# Reading a nanobody interface, swap by swap

The target is an SCP2 domain-containing protein from the TACK group, possibly a single domain of it.

Target sequence: MCGSMGRVKEEFSKIVEAMNSIEEARKLLQGWDKVLQFEIEGEEPFYLKVEGGEAKLFDGKHEKPDLTFKGPEEVFYKMATGELDPTKAYMMRKYQIVGPLPEAIKFGRVLDAVRKAR

Starting nanobody, numbered sequentially like the target: QVQLQESGGGLVQAGGSLRLSCAASGRTSSIQIAGWFRQAPGTEREFVAAILREDGTTYYADSVKGRFTISIDKAKNTVYLQMNSLKPEDTAVYYCAAVAQIDDLNNPHYWGQGTQVTVSS

Here is the predicted structure of the unmutated complex.
């Protein structure tokens, strides 16, 4: 009965539910078809796919992500729970982004919308 | 390339105000995030504030919220830090910072040289 996932992916599943239910976040997802890969040290990789205004999580590595986020498990966990601001953490070089930064900033706006509604 | 030049530091009494400026030059249209860090002697450099260039969204360290305001003048390519109600613990070298993606192969993080702020009792 144990279908355990890493604690970062578990927190991201809650974020994805909020992204799909909060109106302000849903507006930001419209027309933003992107694949966001997460390569977290100490946890299995997963990716977030946004398509048709809806976000979903998948296990593993996508063949052709638009963005890849890399770094330590603790950093991503703290960002996912709201304990660490992703923009502050990035400015402090606590994690890496591979791919176009303007798209990563759009994802940050989605996360801000989720946090404000909670 | 992006170059950042700070100004406006100095000596001020506790309770006073200062406004720091950071003039950006070079590929300034590539700047996505601008911000300020500070470092006191014997400490690690710490985050102070950041602003998203496109829409003006701001971020602050808890220790400066309500006292400091970051802003950007896109026409002048200048980022400001208005520092009010200054305390001796705000004494530090303040560094302008920017994130500017020029291509995917380069480190997008840029720093200024720093400006000293000293808050006396």
């Amino acid at each position: 009965m144990c279908g355990s996932m890493g604690r970062v992916k578990e927190e991201f599943s809650k974020i994805v539910e909020a992204m799909n239910s909060i109106e302000e976040a849903r507006k930001l997802l419209q027309g933003w078809d992107k694949v966001l890969q997460f390569e977290i040290e100490g946890e299995e990789p997963f990716y977030l796919k946004v398509e048709g205004g809806e976000a979903k999580l998948f296990d593993g590595k996508h063949e052709k992500p638009d963005l890849t986020f890399k770094g330590p498990e603790e950093v991503f966990y703290k960002m996912a729970t709201g304990e660490l601001d992703p923009t502050k953490a990035y400015m402090m070089r606590k994690y890496q982004i591979v791919g176009p930064l303007p798209e990563a900033i759009k994802f940050g706006r989605v996360l801000d919308a989720v946090r404000k509604a909670r | 390339q992006v170059q950042l030049q700070e100004s406006g530091g100095g000596l001020v009494q506790a309770g006073g105000s200062l406004r720091l400026s950071c003039a950006a030059s070079g590929r300034t249209s590539s700047i996505q995030i601008a911000g300020w860090f500070r470092q006191a002697p014997g400490t690690e450099r710490e985050f102070v504030a950041a602003i998203l260039r496109e829409d003006g969204t701001t971020y602050y360290a808890d220790s400066v919220k309500g006292r400091f305001t970051i802003s950007i003048d896109k026409a002048k390519n200048t980022v400001y830090l208005q520092m009010n109600s200054l305390k001796p613990e705000d004494t530090a070298v303040y560094y302008c910072a920017a994130v500017a993606q020029i291509d995917d192969l380069n480190n997008p993080h840029y720093w200024g040289q720093g400006t000293q702020v000293t808050v006396s009792s």

All structures and binding effects here are computed rather than measured, and may be mistaken.

## I33W/A97H

Q: The binder's Ile33, in CDR1, rests against target Thr87 and Met91, while its Ala97, in CDR3, grazes that methionine. Suppose we make I33W/A97H. Is that a predicted upgrade for binding?

A: No, a large downgrade, so the starting design stays. Both new rings meet target Met91, and Trp33 trades target Thr87 for Ile105. Binder Val99 loses target Tyr90. Two larger side chains may crowd the methionine.

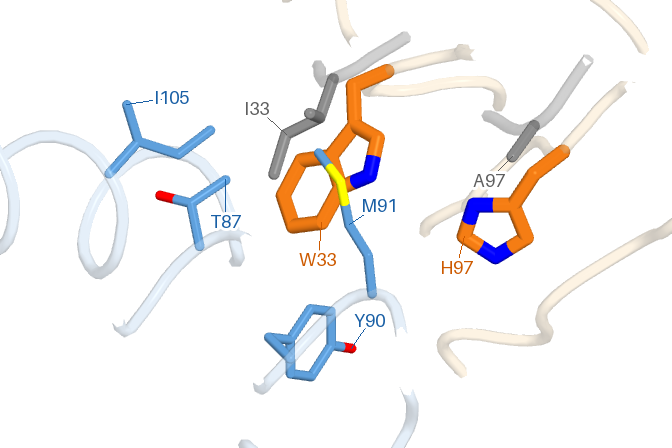
I33W/A97H by target Thr87, Tyr90, Met91 and Ile105, with old side chains gray, new ones orange and target residues blue. Throughout, dashed lines are the polar contacts of just the one model drawn; some don't hold up in repeat predictions, and the text doesn't count them.

## E54Y/P108W

Q: Binder Glu54, in CDR2, has no steady partner, and Pro108, in CDR3, touches target Leu101. How is modelled binding affected by E54Y/P108W?

A: Very negatively, and both swaps are dropped. Tyr54 only brushes target Arg109. Trp108 lies against target Met91 and Arg93, hydrogen-bonding to the methionine's backbone. The nanobody shifts, perhaps to accommodate the bulky indole.

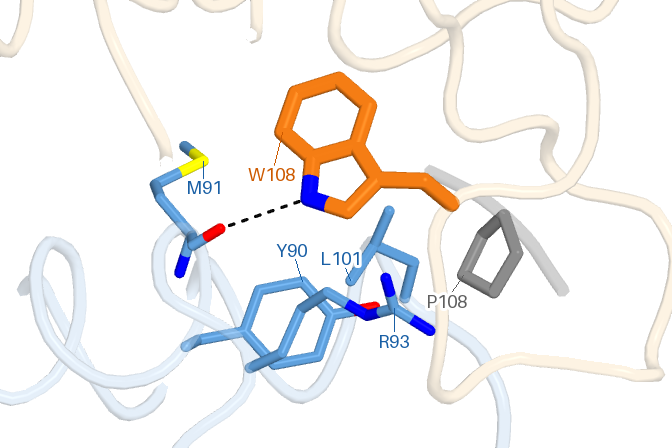
P108W with target Tyr90, Met91, Arg93 and Leu101.

## Q32E/L52I

Q: Binder Gln32, in CDR1, and Leu52, in CDR2, both lean on target Ile105. What consequence is Q32E/L52I expected to have for binding?

A: Essentially none, and the variant is set aside. Glu32 keeps target Ile105 and adds Pro102, while Ile52 just skims target Thr87 and Ile105. This edge seems to tolerate replacements of similar size.

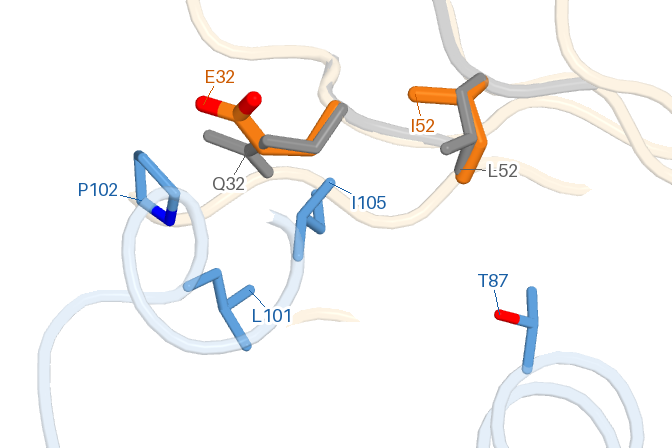
Q32E/L52I with target Thr87, Leu101, Pro102 and Ile105.

## Q32D/Q101L

Q: Binder Gln32 touches target Ile105. In CDR3, Gln101 hydrogen-bonds to the backbone of target Gly99 and Leu101 and sits against Pro100 and Leu101. Where do the predictions sort Q32D/Q101L: stronger binder, weaker binder or no change?

A: Much weaker, so we keep the start. No reliable placement emerges from which to read contacts. Leucine's side chain cannot make glutamine's hydrogen bonds, a plausible cost, though Asp32 may contribute.

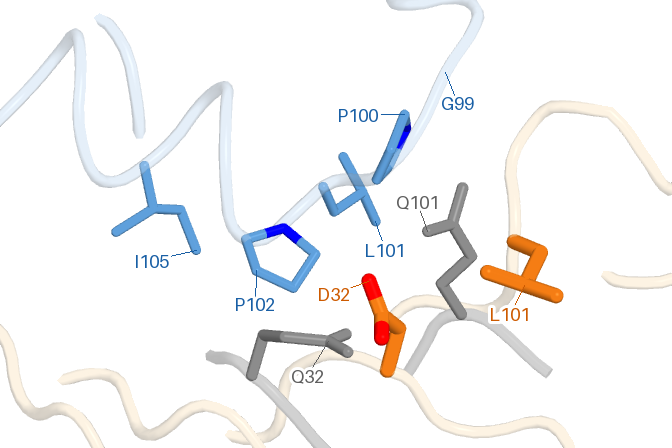
Q32D/Q101L with target Gly99, Pro100, Leu101, Pro102 and Ile105.

## E54R

Q: Suppose we reverse the charge of the binder's unpartnered Glu54 with E54R. Would that be an upgrade in predicted binding?

A: No, more of a wash, and Glu54 stays. Arginine finds no lasting contact either, which probably explains why charge matters little here.

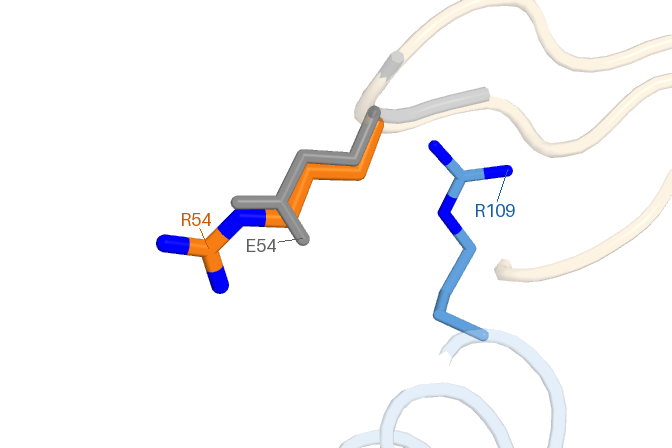
E54R with target Arg109.

## V99T/H109D

Q: In the binder's CDR3, Val99 touches target Tyr90, and His109 nestles against target Tyr90, Met91 and Arg93. How does V99T/H109D affect computed binding?

A: Negatively, so neither is kept. Thr99 retains target Tyr90 and adds Leu101. Asp109 forms a salt bridge with target Arg93 but gives up the ring's packing. A charge pair may be poor compensation for covering that largely nonpolar patch.

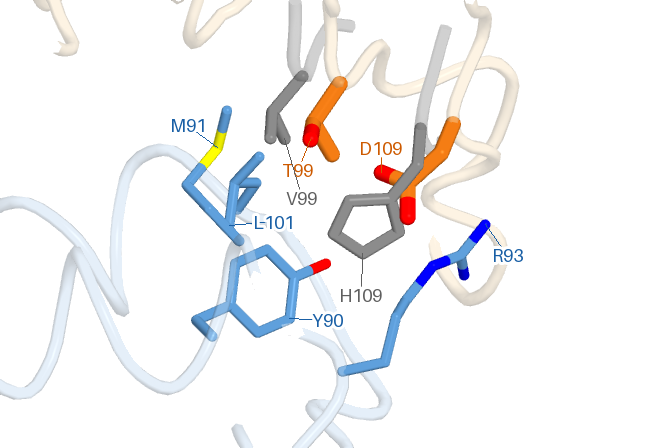
V99T/H109D with target Tyr90, Met91, Arg93 and Leu101.

## G35W

Q: Binder Gly35, in CDR1, scarcely reaches target Met91. What does G35W do to predicted binding?

A: Binding becomes weaker in the model, and glycine stays. Trp35 meets target Thr87, Tyr90 and Met91, but the nanobody moves and its Ile33 loses both original partners. The tryptophan seems to displace an existing fit.

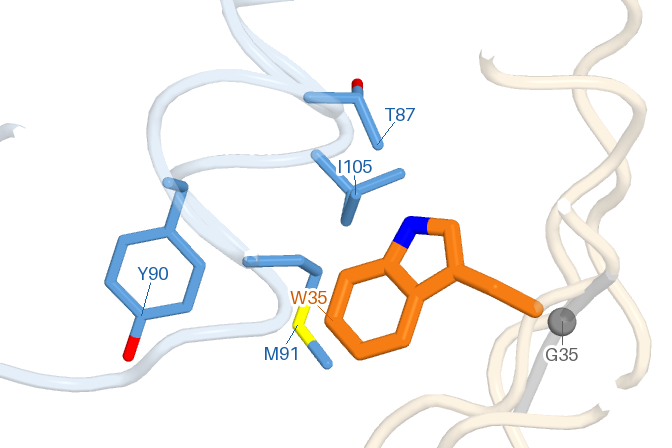
G35W with target Thr87, Tyr90, Met91 and Ile105, the old binder superimposed on the new pose.

## D104E

Q: Binder Asp104, in CDR3, lightly brushes target Gly99. Which predicted bin takes D104E: stronger, weaker or unchanged?

A: Stronger, making this the best design so far. Glu104 only grazes target Gly99 and Pro100, so its own contacts do not explain the gain. Binder Ile33 and Val99 now reach target Leu101 while some other contacts lapse, suggesting that the loops settle differently.

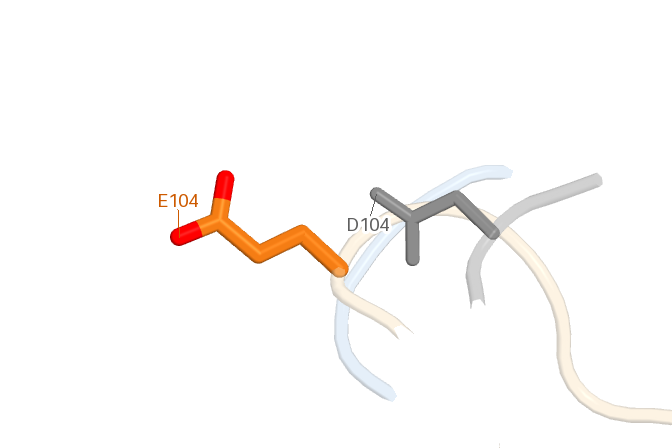
D104E, with no target residue near enough to draw.

## Y59F/N107H

Q: Binder Tyr59, in CDR2, lies against target Asp85 and Thr87. In CDR3, Asn107 touches target Leu101 and hydrogen-bonds to the target backbone there and at Gly99. Would Y59F/N107H be a predicted upgrade?

A: No, a steep downgrade, and we keep D104E alone. Phe59 retains only target Thr87. His107 hydrogen-bonds to target Tyr90 and the backbone of Ile97 and Gly99, while binder Leu105 loses its backbone bond to that glycine. The ring may disturb how CDR3 lines up.

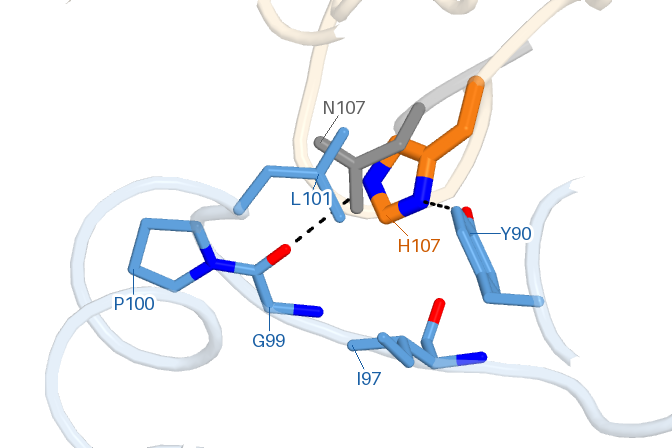
N107H with target Tyr90, Ile97, Gly99, Pro100 and Leu101.

## I33R/L52Q

Q: Binder Ile33 now contacts target Met91 and Leu101, and binder Leu52 contacts target Ile105. How is expected binding affected by I33R/L52Q?

A: Very negatively, and the variant is discarded. Its pose is too uncertain to interpret, but charged or polar groups probably suit these greasy partners poorly.

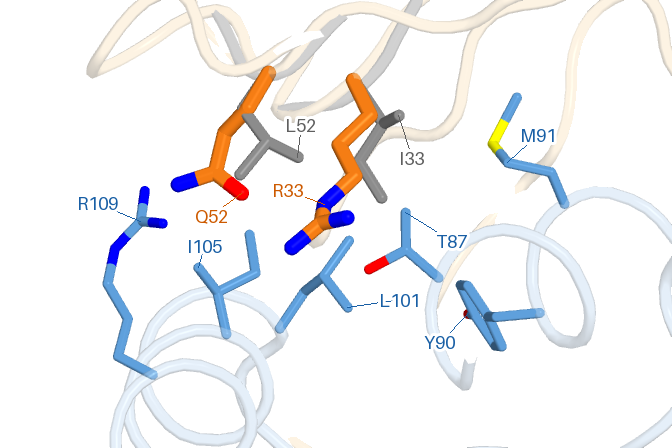
I33R/L52Q laid onto the earlier design's pose, with target Thr87, Tyr90, Met91, Leu101, Ile105 and Arg109.

## N107H

Q: Binder Asn107 bonds to the backbone of target Gly99 and Leu101. What is the computed consequence of N107H by itself?

A: Predicted binding weakens, so asparagine stays. His107 again bonds to target Tyr90, Ile97 and Gly99, but target Leu101 loses contact with binder positions 33, 99 and 107. Histidine is costly on its own, possibly because the new bonds do not repay that lost packing.

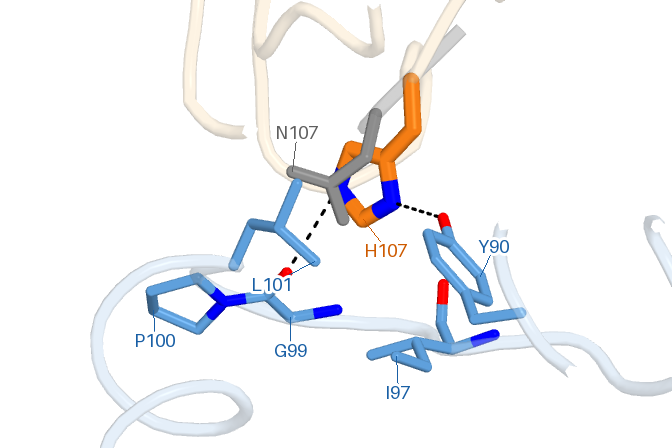
N107H beside target Tyr90, Ile97, Gly99, Pro100 and Leu101.

## Q32Y/H109F

Q: Binder Gln32 now meets target Leu101 and Pro102, and binder His109 meets target Tyr90, Met91 and Arg93. Sort Q32Y/H109F by its prediction: stronger, weaker or no change?

A: Stronger, and both swaps join D104E in the best design so far. Tyr32 keeps its partners and adds target Ile105. Phe109 covers the same patch as histidine with a less polar ring. Binder Ile33 gains target Tyr90, and binder Ala50 gains target Met91. Better hydrophobic coverage is a likely reason, though neither swap can claim the credit alone.

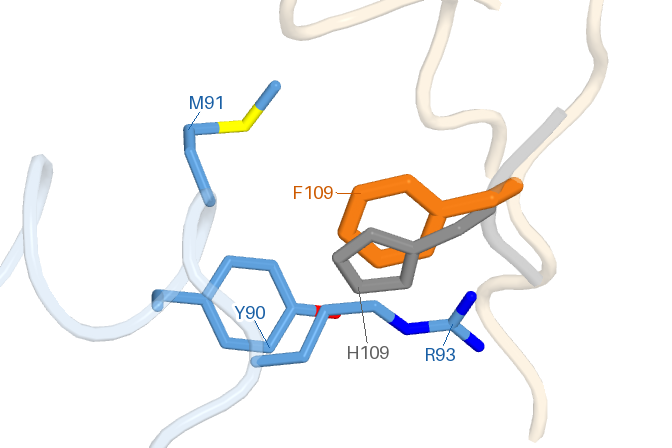
H109F with target Tyr90, Met91 and Arg93.

## E104N/N107P

Q: Binder Glu104 skims target Gly99 and Pro100, while binder Asn107 bonds to the neighbouring target backbone. Suppose we try E104N/N107P. Is modelled binding upgraded?

A: No, it is sharply downgraded, and neither swap survives. Asn104 stays peripheral. Pro107 touches target Leu101 but cannot donate hydrogen bonds, and binder Leu105 loses its hold on target Val98 and Gly99. Proline may bend the loop out of register.

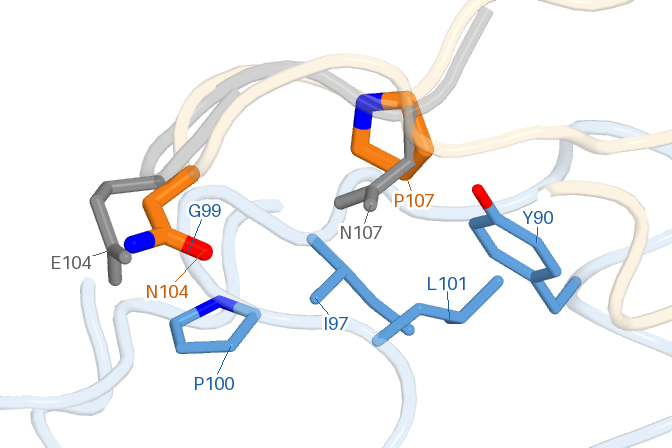
E104N/N107P with target Tyr90, Ile97, Gly99, Pro100 and Leu101.

## E104T

Q: Take binder Glu104 again, at the fringe of target Gly99 and Pro100. How is predicted binding affected by E104T?

A: It isn't, really, and glutamate remains. Threonine makes the same glancing contacts, suggesting that a negative charge is unnecessary here.

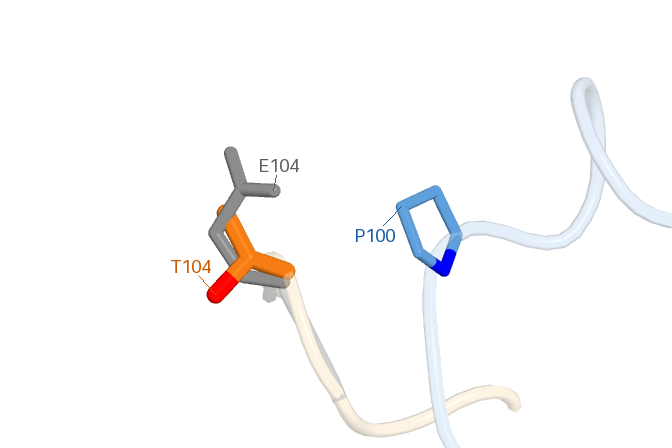
E104T with target Pro100.

## Y59D/F109R

Q: Binder Tyr59 touches target Asp85 and Thr87, hydrogen-bonding to the latter. Binder Phe109 covers target Tyr90, Met91 and Arg93. What follows for modelled binding from Y59D/F109R?

A: It becomes far weaker, so both rings stay. The pose shifts, and Asp59 has no stable partner. The binder's Arg109 bonds to the backbone of target Tyr90 but sits near the positive target Arg93. Charge repulsion and lost aromatic packing may both contribute.

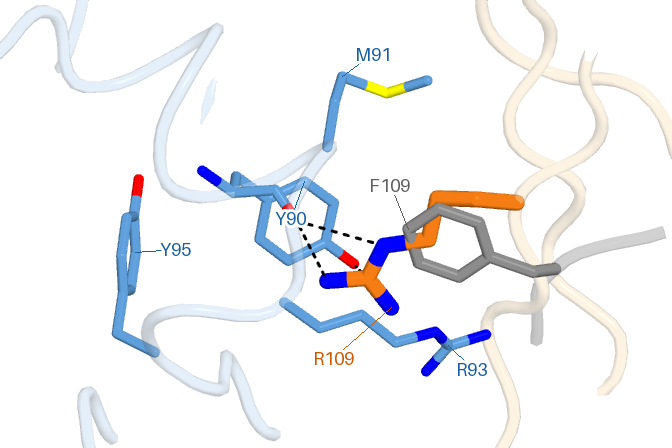
F109R with target Tyr90, Met91, Arg93 and Tyr95.

## Y59F/P108Q

Q: Binder Tyr59 rests on target Asp85 and Thr87, while binder Pro108 now has no steady partner. Is Y59F/P108Q predicted to bind more strongly, more weakly or the same?

A: More strongly, and both swaps enter the best design so far. Phe59 loses the hydrogen bond to target Thr87 but touches Asp85, Thr87 and Lys88. Gln108 finds no regular partner, yet binder Gln101 regains its bonds to the backbone of target Gly99 and Leu101. Removing proline may relax CDR3. Y59F also appears in an earlier losing pair, so its own effect is unresolved.

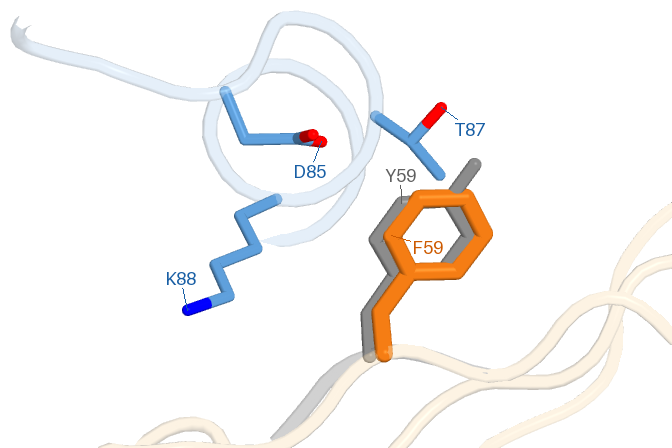
Y59F with target Asp85, Thr87 and Lys88.

## E104I

Q: Binder Glu104 still grazes target Gly99 and Pro100. Suppose we swap in E104I. Would we expect an upgrade?

A: No, the prediction is about level, and Glu104 is retained. Isoleucine hardly reaches those residues either, so it probably buries little nonpolar surface.

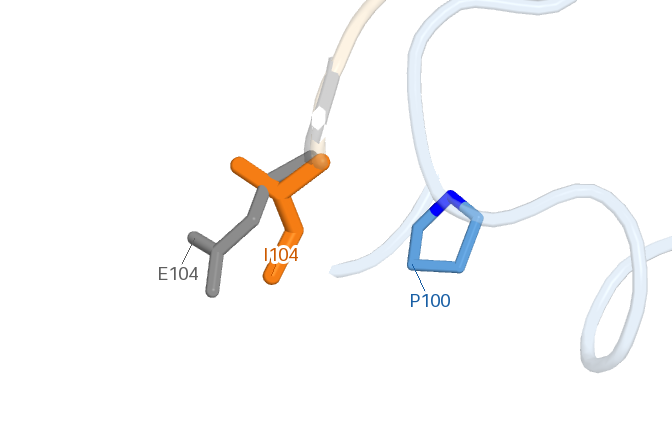
E104I with target Pro100.

## What this target wants

The overall best design carries Q32Y/Y59F/D104E/P108Q/H109F. It is predicted to bind far better than the start, with a confidently modelled interface.

Final sequence: QVQLQESGGGLVQAGGSLRLSCAASGRTSSIYIAGWFRQAPGTEREFVAAILREDGTTFYADSVKGRFTISIDKAKNTVYLQMNSLKPEDTAVYYCAAVAQIDELNNQFYWGQGTQVTVSS

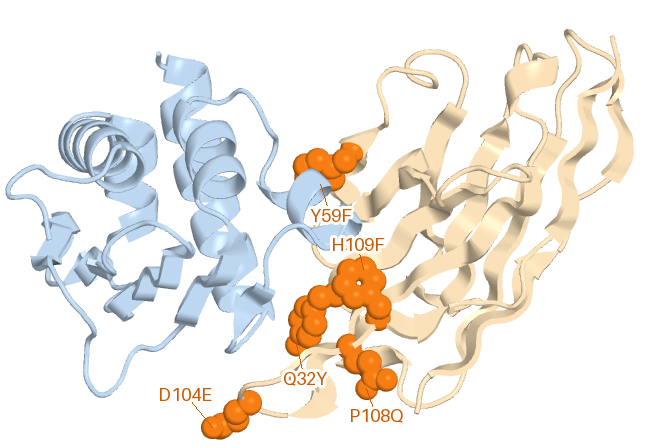
The whole final complex, with the target pale blue, the binder pale orange and side chains changed from the start as orange spheres.

The predictions favor a close nonpolar fit around target Tyr90 and Met91, supplied by binder Ile33, Phe37, Phe47, Ala50, Val99 and Phe109. Aromatic rings flank this core: binder Tyr32 on target Leu101 and Pro102, and binder Phe59 on target Asp85, Thr87 and Lys88. The rings introduced at 32, 59 and 109 all arrive in paired swaps, so their separate contributions are uncertain.

Along target Ile97 to Leu101, the predictions favor hydrogen bonds to the backbone, made by the amide side chains of binder Gln101 and Asn107 and the main chain of binder Leu105. At binder position 104, glutamate fares better than aspartate, and threonine or isoleucine does about as well as glutamate. Position 54 accepts either charge, and 108 accommodates glutamine.

On the binder, the predictions argue against tryptophan at 35 and histidine at 107. With the caution owed to paired swaps, they also disfavor extra bulk at 33 and 97, tryptophan at 108, charge at 33, 59 or 109, and side chains unable to hydrogen-bond at 101 or 107.